# Antibody substitutions against a DUF6973 domain-containing protein

The target is a DUF6973 domain-containing protein from Streptomyces cinereoruber.

Target sequence: MLLATFRKGRVNNAIRHFMWQTSLTFFYGARAAKRLGDAHEWGESGTDTKIDQHNNSVARSFAVRNWWSMLRWYYSGSFWWNLRHYALVYINKVYLKTRWP

Starting antibody Fv, numbered sequentially along each chain: VH: EVQLVESGGGLVQPGGSLRLSCVASGLSFSDPYPSWVRQAPGKGLEWVSAIFGLRGSTYYSDSVKGRFTISRDSSMNTLYLQMDSLRVEDTAVYFCARVGPDEEGGKYTNGGGFAYWGQGTLVTVSS VL: QSVVTQPPSVSAAPGQKVTISCSGGSFDSDGYFVSWYQQLPGTAPKLLIYDNNKRPSGIPDRFSGSKSGTSATLDITGLQTGDEADYYCGTFDYDEDAAVFGGGTKLTVL

Structure prediction before any mutation:
């Protein structure tokens, strides 16, 4: 129970960071997204910070690699649904991390 | 097909200004980082500036910061580079370049690769 | 601030294989992708390889790329005299929203 609850919280955190950082990159570019992500983690350290920094980097790369798909999702009204979908795909493939290393 | 055509190059004295244009056909400048890349005579490629993201953050190499301004028009068909306070070391062929969709329906960019280039426009800064 | 390094020149005979190297400290990070460009004299660069090892349509399979650790390579097999050109590697630095090019490698086919 406690381990399952802890993993669910880290899964939700990974989804939020992915969707946040992919959308920032899509609208403003990777440097702006990274600057905001680093400011969010400022003064923090440890395992959760390492997980968040990794997942933020994966999200920025996803946005650049999938730019044309994200553009189509944006104009078709399916943007946030697809970002959440791919966050879950990436968690299942362990491209997004829910534990460290 | 996708074509990029640069214009606005020429001869200018140090301290002068030029405005470069790049007109796109086939695809607009809605890609993630439409860019200007320059090449001095006999030298390698140097990235100069880009617009990033749909809302258009602008970025510049250290060599041009504060002197050059990148923009694109509201139609997204033309990319501009306003070059002020020009120096002799800015002498180069200026290319516009963009990332295009991959061949099978544009599922991703070309992994950060510039698939489309214009022919270049020569800027010569000389007394 | 990425630094991307290439040898200034390489040479080989027609029909042989040549390998052009490219190194950058960021290449071993997730999310960095290496591209390769051919520039024939007097022309704009042409994309040969993207996403480390993928070829755009129209690029023959005798051009191949790879990335491992801090290094990337472009392999050209079956060299032809028409392959004589400058070759650039490039990457996008996602931390700086900037493309970075290597200094270029001049290929001479002897």
């Amino acid at each position: 129970m406690l381990l399952a609850t802890f993993r669910k919280g880290r899964v939700n955190n990974a989804i939020r960071h992915f969707m946040w950082q992919t959308s920032l990159t899509f609208f403003y570019g990777a440097r702006a997204a990274k600057r905001l992500g680093d400011a969010h983690e400022w003064g923090e350290s440890g395992t959760d910070t390492k997980i968040d920094q990794h997942n933020n980097s994966v999200a920025r790369s996803f946005a650049v690699r999938n730019w044309w798909s994200m553009l189509r999702w944006y104009y078709s009204g399916s943007f946030w649904w697809n970002l959440r979908h791919y966050a879950l795909v990436y968690i299942n493939k362990v491209y997004l991390k829910t534990r460290w290393p | 097909e996708v074509q990029l055509v640069e214009s606005g190059g020429g001869l200018v004295q140090p301290g002068g200004s030029l405005r470069l244009s790049c007109v796109a056909s086939g695809l607009s400048f809605s890609d993630p980082y439409p860019s200007w890349v320059r090449q001095a005579p006999g030298k390698g490629l140097e990235w100069v500036s880009a617009i990033f993201g749909l809302r258009g953050s602008t970025y510049y190499s250290d060599s041009v910061k504060g002197r050059f301004t990148i923009s694109r028009d509201s139609s997204m068909n033309t990319l501009y580079l306003q070059m002020d306070s020009l120096r002799v070391e800015d002498t180069a062929v200026y290319f516009c370049a963009r990332v295009g969709p991959d061949e099978e329906g544009g599922k991703y960019t070309n992994g950060g690769g510039f698939a489309y280039w214009g022919q270049g426009t020569l800027v010569t800064v000389s007394s | 601030q990425s630094v991307v390094t290439q040898p200034p020149s390489v040479s080989a005979a027609p029909g042989q294989k040549v390998t052009i190297s490219c190194s950058g400290g960021s290449f071993d990070s997730d999310g960095y992708f290496v591209s390769w460009y051919q520039q024939l004299p007097g022309t704009a660069p042409k994309l040969l390889i993207y996403d480390n090892n993928k070829r755009p349509s129209g690029i023959p399979d005798r051009f191949s790329g790879s990335k491992s650790g801090t290094s990337a390579t472009l392999d050209i097999t079956g060299l032809q005299t028409g392959d004589e050109a400058d070759y650039y590697c490039g990457t996008f630095d996602y931390d700086e929203d900037a493309a970075v090019f290597g200094g270029g490698t001049k290929l001479t086919v002897l």

All structures here are computed rather than measured, so read every effect on binding as a prediction.

## Heavy-chain Asp31→Ser and light-chain Tyr94→Gln

Heavy-chain Asp31, in CDR-H1, rests against target Trp68, while light-chain Tyr94, in CDR-L3, lies on target Ala30 and Val64. Replacing them with Ser and Gln is predicted to be about binding-neutral, so the starting design remains the running best.

Ser31 still meets Trp68, and Gln94 trades the nonpolar contacts for a hydrogen bond to target Ser57. Heavy-chain Ser30 loses its backbone hydrogen bond to target Trp67. The gains and losses may roughly cancel.

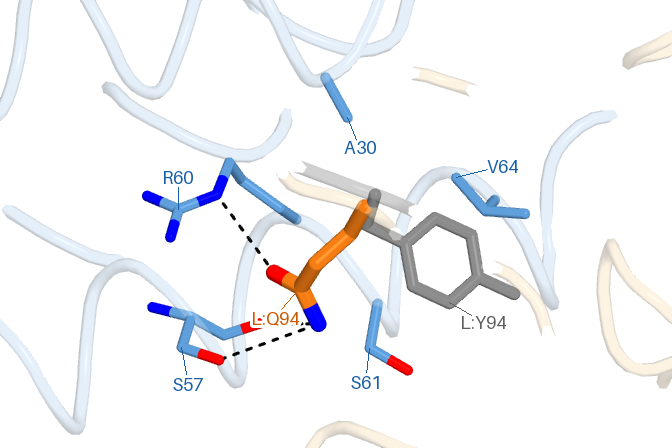
Light-chain Tyr94→Gln near target Ala30, Ser57 and Val64, with the old side chain gray, the new one orange and target residues blue. The close-ups each come from a single predicted structure, whose polar contacts are dashed; some don't hold up in repeat predictions, and the text doesn't count them.

## Heavy-chain Gly53→Pro, Ser57→Arg and Arg98→Phe

In CDR-H2, Gly53 skims target residues Thr25 to Gly29 and Trp67, and Ser57 hydrogen-bonds to the backbone of target Tyr28. Arg98, in CDR-H3, leans on target Trp68. Given Pro, Arg and Phe at these positions, the model would expect diminished binding.

The mutant has no reliable placement on the target, so its contacts cannot be read. Proline may distort CDR-H2, or arginine may be too long to replace serine's bond.

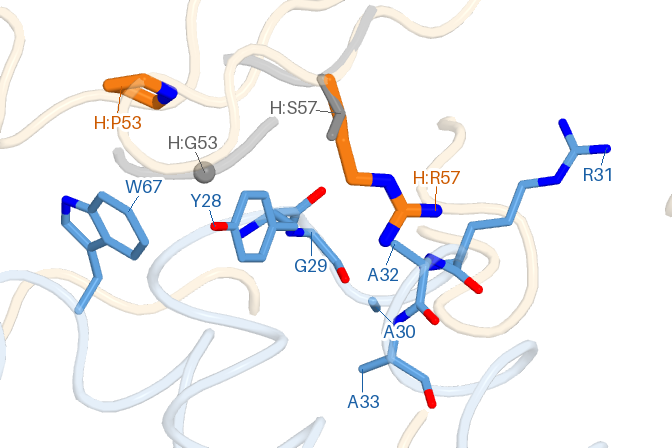
Heavy-chain Gly53→Pro and Ser57→Arg, overlaid on the earlier design's pose, near target Tyr28, Gly29 and Trp67.

## Heavy-chain Gly53→Met and Ser57→Ile

The same close-lying glycine and Tyr28-bonded serine now become hydrophobic residues. The pair makes predicted binding weaker.

Again no dependable pose emerges. Isoleucine lacks serine's hydroxyl, and methionine needs room that glycine does not, so either could unseat the loop.

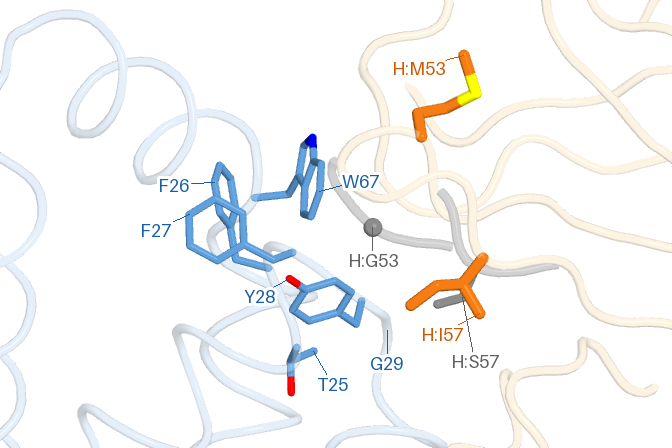
Heavy-chain Gly53→Met and Ser57→Ile, overlaid on the earlier design's pose, beside target Phe26, Phe27 and Tyr28.

## Light-chain Gly31→Leu and Phe92→Tyr

Gly31, in CDR-L1, only grazes target Ser61, and Phe92, in CDR-L3, has no consistent contact. With Leu and Tyr in their places, affinity probably rises above the running best, and both substitutions are carried forward.

Leu31 settles against target Ser57 and Ser61, and Tyr92 reaches target Val64, although heavy-chain Ser30 loses its bond to target Trp67. Covering more of this helix plausibly explains the gain, but the credit cannot be divided between the two.

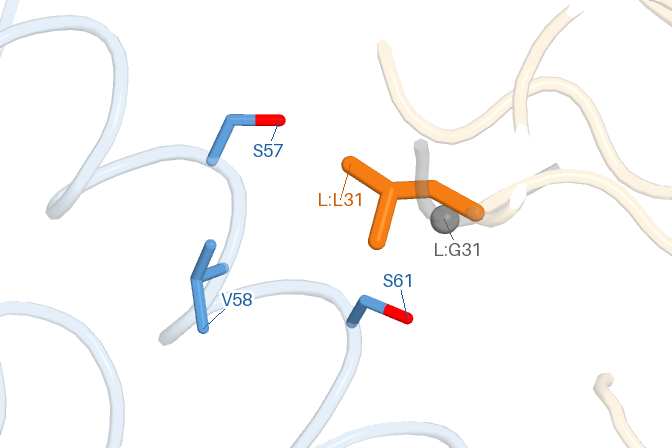
Light-chain Gly31→Leu beside target Ser57, Val58 and Ser61.

## Heavy-chain Leu54→Asp and Pro101→Gly

Leu54, in CDR-H2, nestles against target Phe26, Phe27 and Tyr74, and its backbone hydrogen-bonds to the backbones of both phenylalanines. Pro101, in CDR-H3, touches target Trp68. Switching to Asp and Gly is a large predicted loss for binding.

The model cannot place this mutant with confidence. Burying a carboxylate among aromatic rings is likely costly, and glycine may loosen CDR-H3.

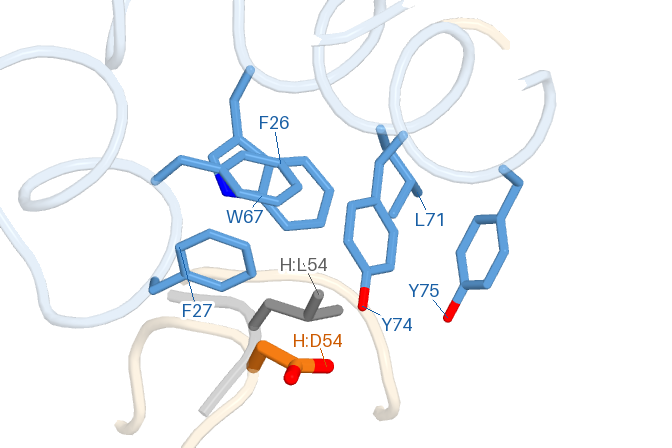
Heavy-chain Leu54→Asp among target Phe26, Phe27, Trp67 and Tyr74.

## Heavy-chain Gly100→Leu and light-chain Asp97→Tyr

Heavy-chain Gly100, in CDR-H3, brushes target Trp68. Light-chain Asp97, in CDR-L3, sits against target Gly29, Ala30 and Arg31 and hydrogen-bonds to the backbone of the latter two. Given Leu and Tyr here, the model would expect greatly diminished binding.

The pose is uncertain. Asp97 appears to cap the start of a helix, where exposed backbone NH groups welcome a negative charge, and tyrosine would be a poor stand-in. Leucine may also crowd Trp68.

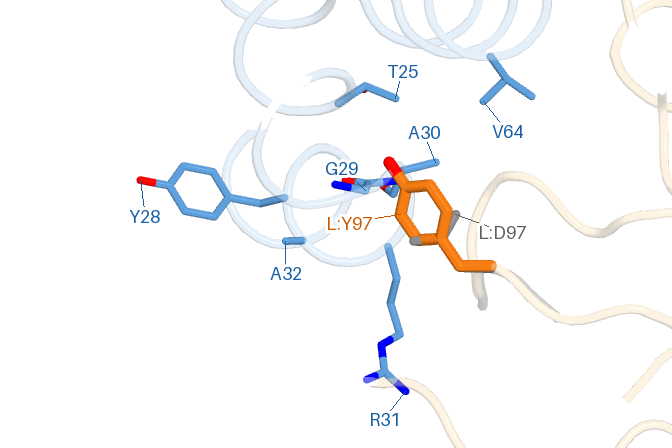
Light-chain Asp97→Tyr, overlaid on the earlier design's pose, near target Gly29, Ala30 and Arg31.

## Heavy-chain Gly53→Pro and Thr109→Tyr

Gly53 lies lightly along target Thr25 to Tyr28 and Trp67, while Thr109, in CDR-H3, has no persistent contact in the running best. Proline and tyrosine together make predicted binding much weaker.

No convincing complex results. Proline restricts the backbone and removes an NH, which may disturb neighboring Leu54, though the added bulk at 109 could matter too.

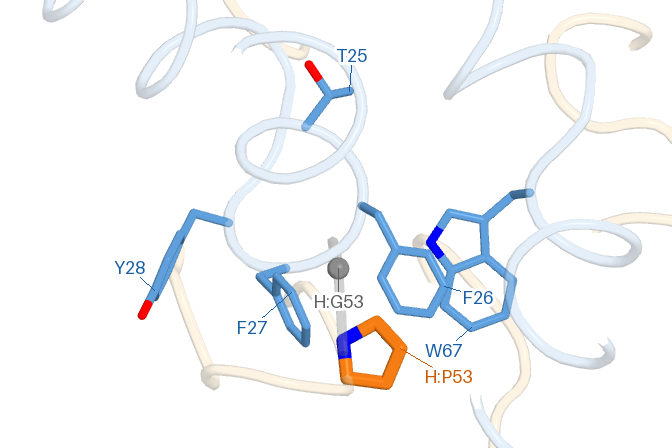
Heavy-chain Gly53→Pro, overlaid on the earlier design's pose, beside target Phe26, Phe27, Tyr28 and Trp67.

## Heavy-chain Leu54→Arg, Thr58→Ser and Gly100→Pro

Leu54 occupies the target's aromatic patch, Thr58 in CDR-H2 just reaches target Arg31, and Gly100 grazes target Trp68. The affinity of the Arg, Ser and Pro mutant probably sinks below the running best.

Its placement is unresolved. Like aspartate, arginine brings charge to a nonpolar site, a plausible cost alongside proline's stiffening of CDR-H3.

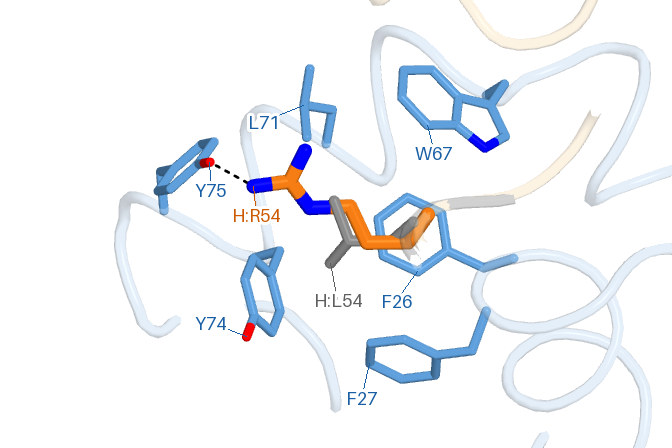
Heavy-chain Leu54→Arg facing target Phe26, Phe27, Leu71 and Tyr74.

## Heavy-chain Leu54→Phe and light-chain Asp97→Thr

Phenylalanine replaces the leucine lying on target Phe26, Phe27 and Tyr74, and threonine replaces the aspartate bonded to target Ala30 and Arg31. The combination is a predicted loss for binding.

There is no trustworthy pose to inspect. Phenylalanine keeps the site nonpolar, so leucine's shape may matter as well. Alternatively, the loss may come from removing the carboxylate at 97.

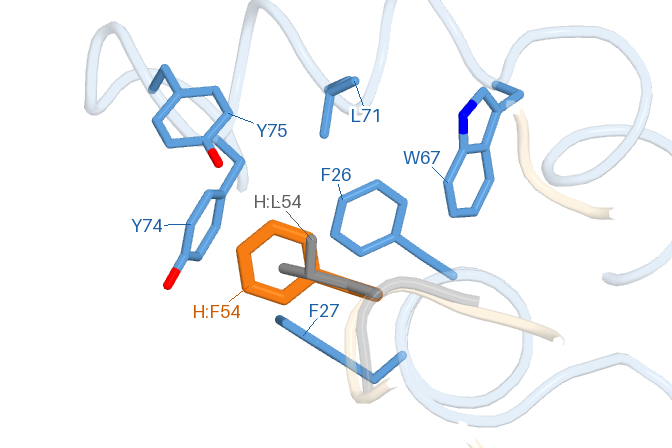
Heavy-chain Leu54→Phe among target Phe26, Phe27, Tyr74 and Tyr75.

## Heavy-chain Tyr108→Glu with light-chain Asp51→Thr and Asp97→Asn

Heavy-chain Tyr108, in CDR-H3, lies against target Trp67 and Trp68. Light-chain Asp51, in CDR-L2, forms a salt bridge with target Arg65, and Asp97 holds the target backbone at Ala30 and Arg31. Given Glu, Thr and Asn respectively, the model would expect sharply diminished binding.

The mutant finds no settled position. It gives up an aromatic ring and both light-chain carboxylates at once, and any of these could be responsible.

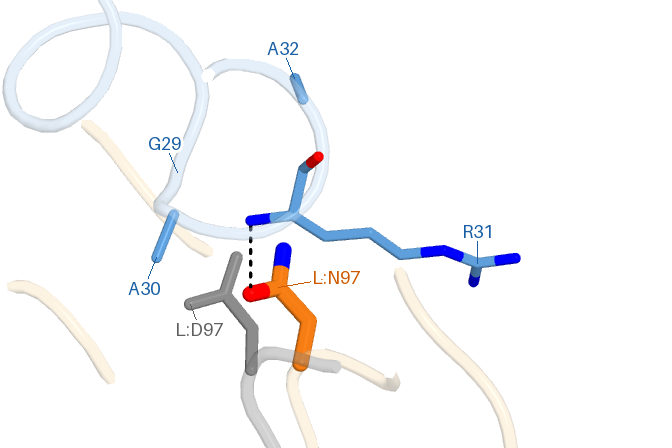
Light-chain Asp97→Asn next to target Gly29, Ala30, Arg31 and Ala32.

## Heavy-chain Asp31→Pro, Gly53→Ala and Gly100→Asn

Asp31 and Gly100 make only glancing contact with target Trp68 in the running best, and Gly53 skims the target stretch around Phe27. Introducing Pro31, Ala53 and Asn100 makes predicted binding weaker.

Here the contacts can be read. Pro31 still grazes Trp68, Asn100 has no stable partner, Ala53 presses on target Tyr28, and light-chain Tyr94 gains contact with target Arg65. However, heavy-chain Leu54 loses its backbone hydrogen bond to Phe27. Even a methyl group at 53 may nudge the loop out of place, although the other substitutions could contribute.

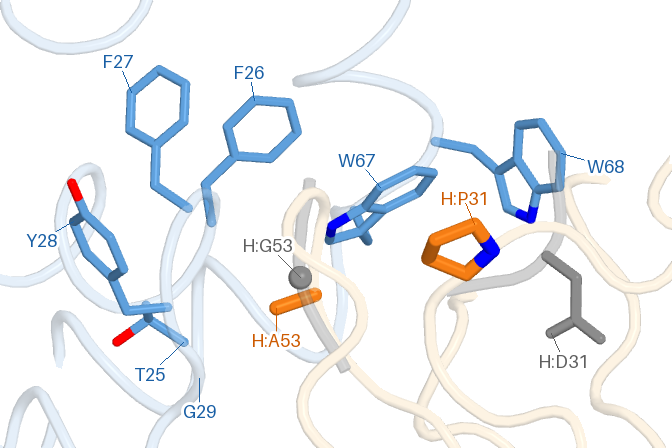
Heavy-chain Gly53→Ala and Asp31→Pro near target Phe27, Tyr28, Trp67 and Trp68.

## Heavy-chain Gly56→Leu and light-chain Asp51→Asn

Heavy-chain Gly56, in CDR-H2, lightly touches target Phe27, and light-chain Asp51 pairs with target Arg65. With Leu and Asn, affinity probably falls below the running best.

The binding geometry is unclear. Neutral asparagine cannot form the salt bridge, and leucine may resist a turn that glycine makes easily.

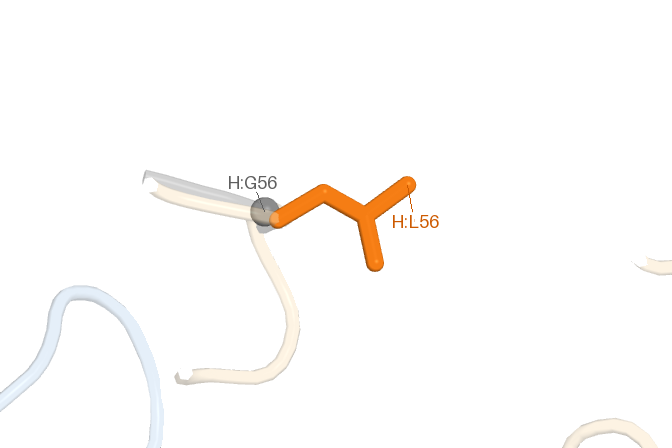
Heavy-chain Gly56→Leu, with no target residue near enough to be drawn.

## Heavy-chain Gly53→Arg and Ser57→Pro with light-chain Tyr94→Phe

Heavy-chain Gly53 runs along target Thr25 to Tyr28, Ser57 both touches and hydrogen-bonds to Tyr28, and light-chain Tyr94 rests on target Val64. Changing them to Arg, Pro and Phe is a major predicted loss for binding.

No pose is convincing. The light-chain substitution removes only a hydroxyl, so suspicion falls on crowding and lost hydrogen bonding in CDR-H2.

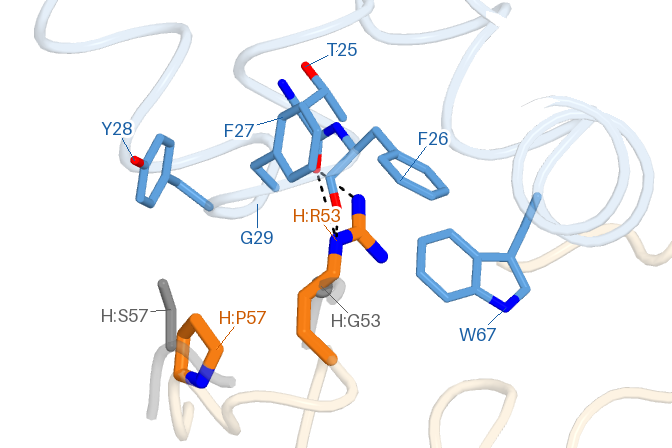
Heavy-chain Gly53→Arg and Ser57→Pro beside target Phe26, Phe27, Tyr28 and Gly29.

## Heavy-chain Phe29→Leu and Tyr108→Ala with light-chain Asp97→Tyr

Heavy-chain Phe29, in CDR-H1, contacts target Trp68, and Tyr108 meets both Trp67 and Trp68. Light-chain Asp97 is the apparent cap at target Ala30 and Arg31. Given Leu, Ala and Tyr, the model would expect severely diminished binding.

The complex is again poorly defined. Stripping aromatic cover from the tryptophans probably compounds the loss of the cap.

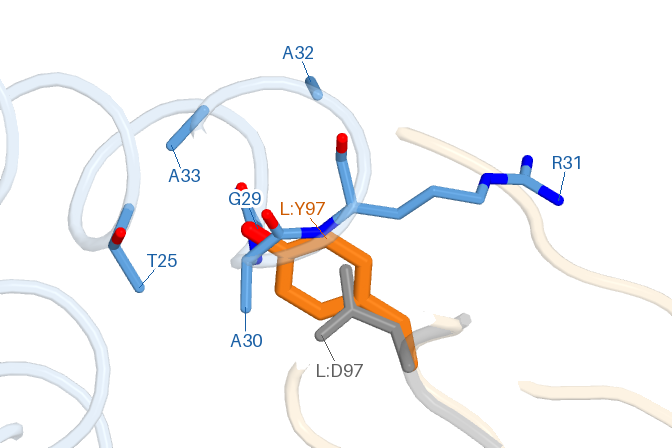
Light-chain Asp97→Tyr, overlaid on the earlier design's pose, by target Ala30, Arg31 and Ala32.

## Heavy-chain Gly53→Val, Val99→Ile and Gly100→Ile

Gly53 sits close to target Thr25 to Tyr28, while Val99 and Gly100 in CDR-H3 just meet target Trp68. Enlarging them to Val, Ile and Ile makes predicted binding far weaker.

The model offers no firm placement. Beta-branched side chains add bulk right beside the backbone, and light contact at a glycine may signal a close fit with little room to spare.

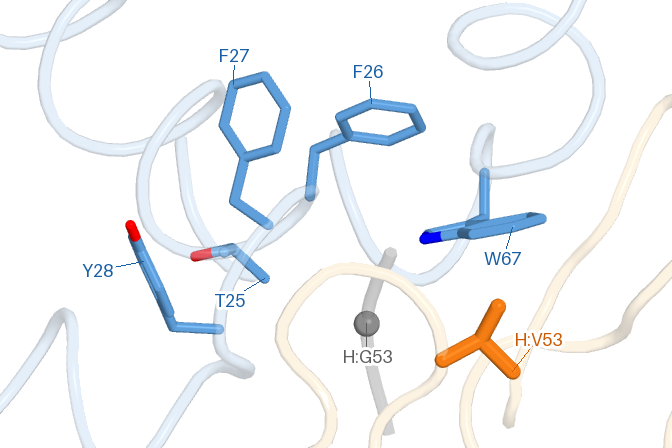
Heavy-chain Gly53→Val, overlaid on the earlier design's pose, near target Thr25, Phe27, Tyr28 and Trp67.

## Heavy-chain Gly112→Leu with light-chain Leu31→His and Asp95→Asn

Heavy-chain Gly112, in CDR-H3, has no regular target contact. Light-chain Leu31 lies on target Ser57 and Ser61, and Asp95, in CDR-L3, rests against target Lys34. The affinity of the Leu, His and Asn mutant probably rises far above the running best, and all three substitutions are carried forward.

Asn95 hydrogen-bonds to target Arg60, whereas neither Leu112 nor His31 holds a steady contact, and light-chain Asp97 slips off target Gly29. The new bond may help, and Leu112 might stabilize CDR-H3, but the contacts do not explain so large a gain.

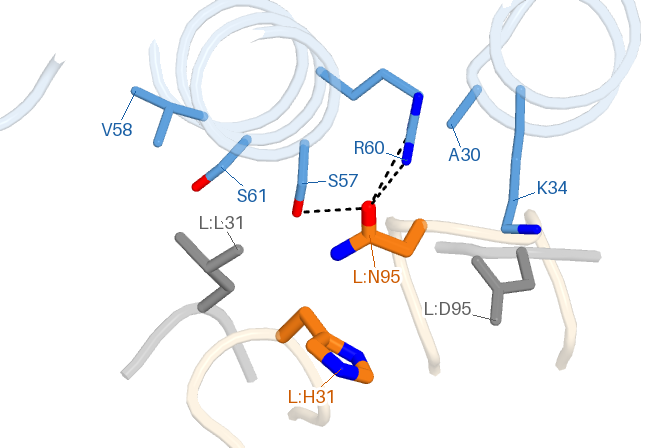
Light-chain Asp95→Asn and Leu31→His near target Lys34, Ser57, Arg60 and Ser61.

## Heavy-chain Pro32→Lys and Gly100→Arg with light-chain Glu96→Ser

Heavy-chain Pro32, in CDR-H1, sits on target Trp67, and Gly100 now makes a backbone hydrogen bond to target Trp68. Light-chain Glu96, in CDR-L3, grazes target Arg31 and Lys34. Substituting Lys, Arg and Ser is a large predicted loss for binding.

The mutant cannot be positioned reliably. Long side chains may crowd the tryptophans, and every substitution makes the antibody more positive against a surface already rich in arginine.

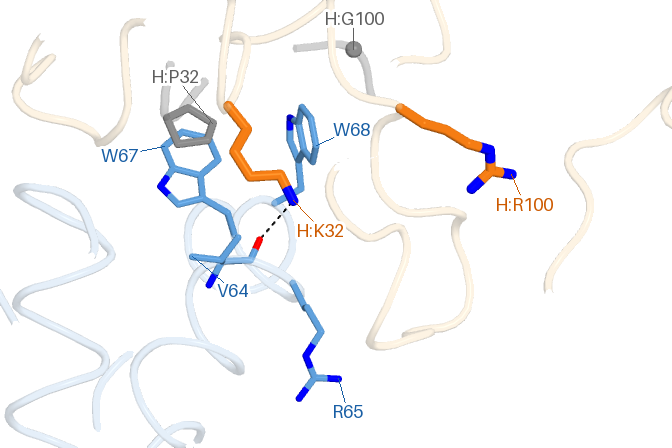
Heavy-chain Pro32→Lys and Gly100→Arg near target Val64, Arg65, Trp67 and Trp68.

## The resulting design

The best design overall carries heavy-chain Gly112→Leu and light-chain Gly31→His (by way of Leu), Phe92→Tyr and Asp95→Asn. It is predicted to bind far better than the start, with a confidently modeled interface.

Final sequences: VH: EVQLVESGGGLVQPGGSLRLSCVASGLSFSDPYPSWVRQAPGKGLEWVSAIFGLRGSTYYSDSVKGRFTISRDSSMNTLYLQMDSLRVEDTAVYFCARVGPDEEGGKYTNGLGFAYWGQGTLVTVSS VL: QSVVTQPPSVSAAPGQKVTISCSGGSFDSDHYFVSWYQQLPGTAPKLLIYDNNKRPSGIPDRFSGSKSGTSATLDITGLQTGDEADYYCGTYDYNEDAAVFGGGTKLTVL

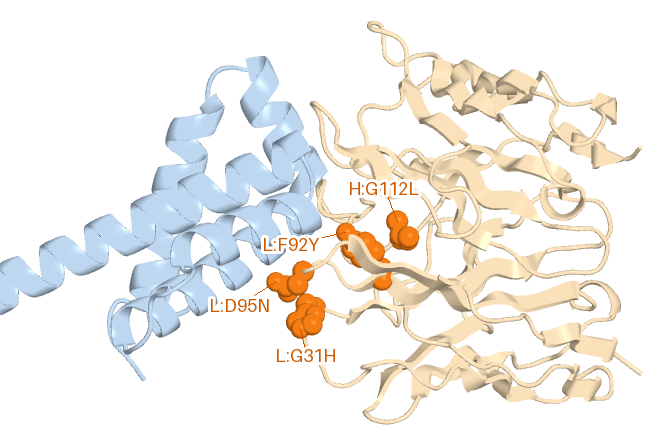
The whole final complex, with the target pale blue, the antibody pale orange and side chains that differ from the start as orange spheres.

## What this target wants from a binder

The predictions favor a close-fitting CDR-H2. Heavy-chain Leu54 supplies a medium-sized aliphatic side chain to target Phe26, Phe27, Trp67 and Tyr74. The backbone of heavy-chain residues 54 to 56 pairs with target Phe27, and the small hydroxyl of Ser57 bonds to target Tyr28. Glycine is preferred at 53 and 56.

Around target Trp67 and Trp68, the models favor compact heavy-chain Pro32 and Gly100, with Ser30 and Asp31 alongside. Heavy-chain Thr109 and Asn110 meet target Val64 and Arg65.

On the light chain, they favor the carboxylate of Asp97 at target Ala30 and Arg31, the amide of Asn95 at Arg60, and aromatic rings from Tyr94 at Ser61 and Val64 and from Phe33 at Arg65. Both predicted gains involve light-chain positions facing this last helix.

The predictions disfavor bulk or proline at the heavy-chain glycines 53 and 100, charge at heavy-chain 54, and replacing light-chain Asp97. Mutants lacking light-chain Asp51 or heavy-chain Tyr108 also fare worse, though neither residue is a prominent contact in the final model. Because every mutant combines substitutions, each of these preferences is an inference from the overall pattern.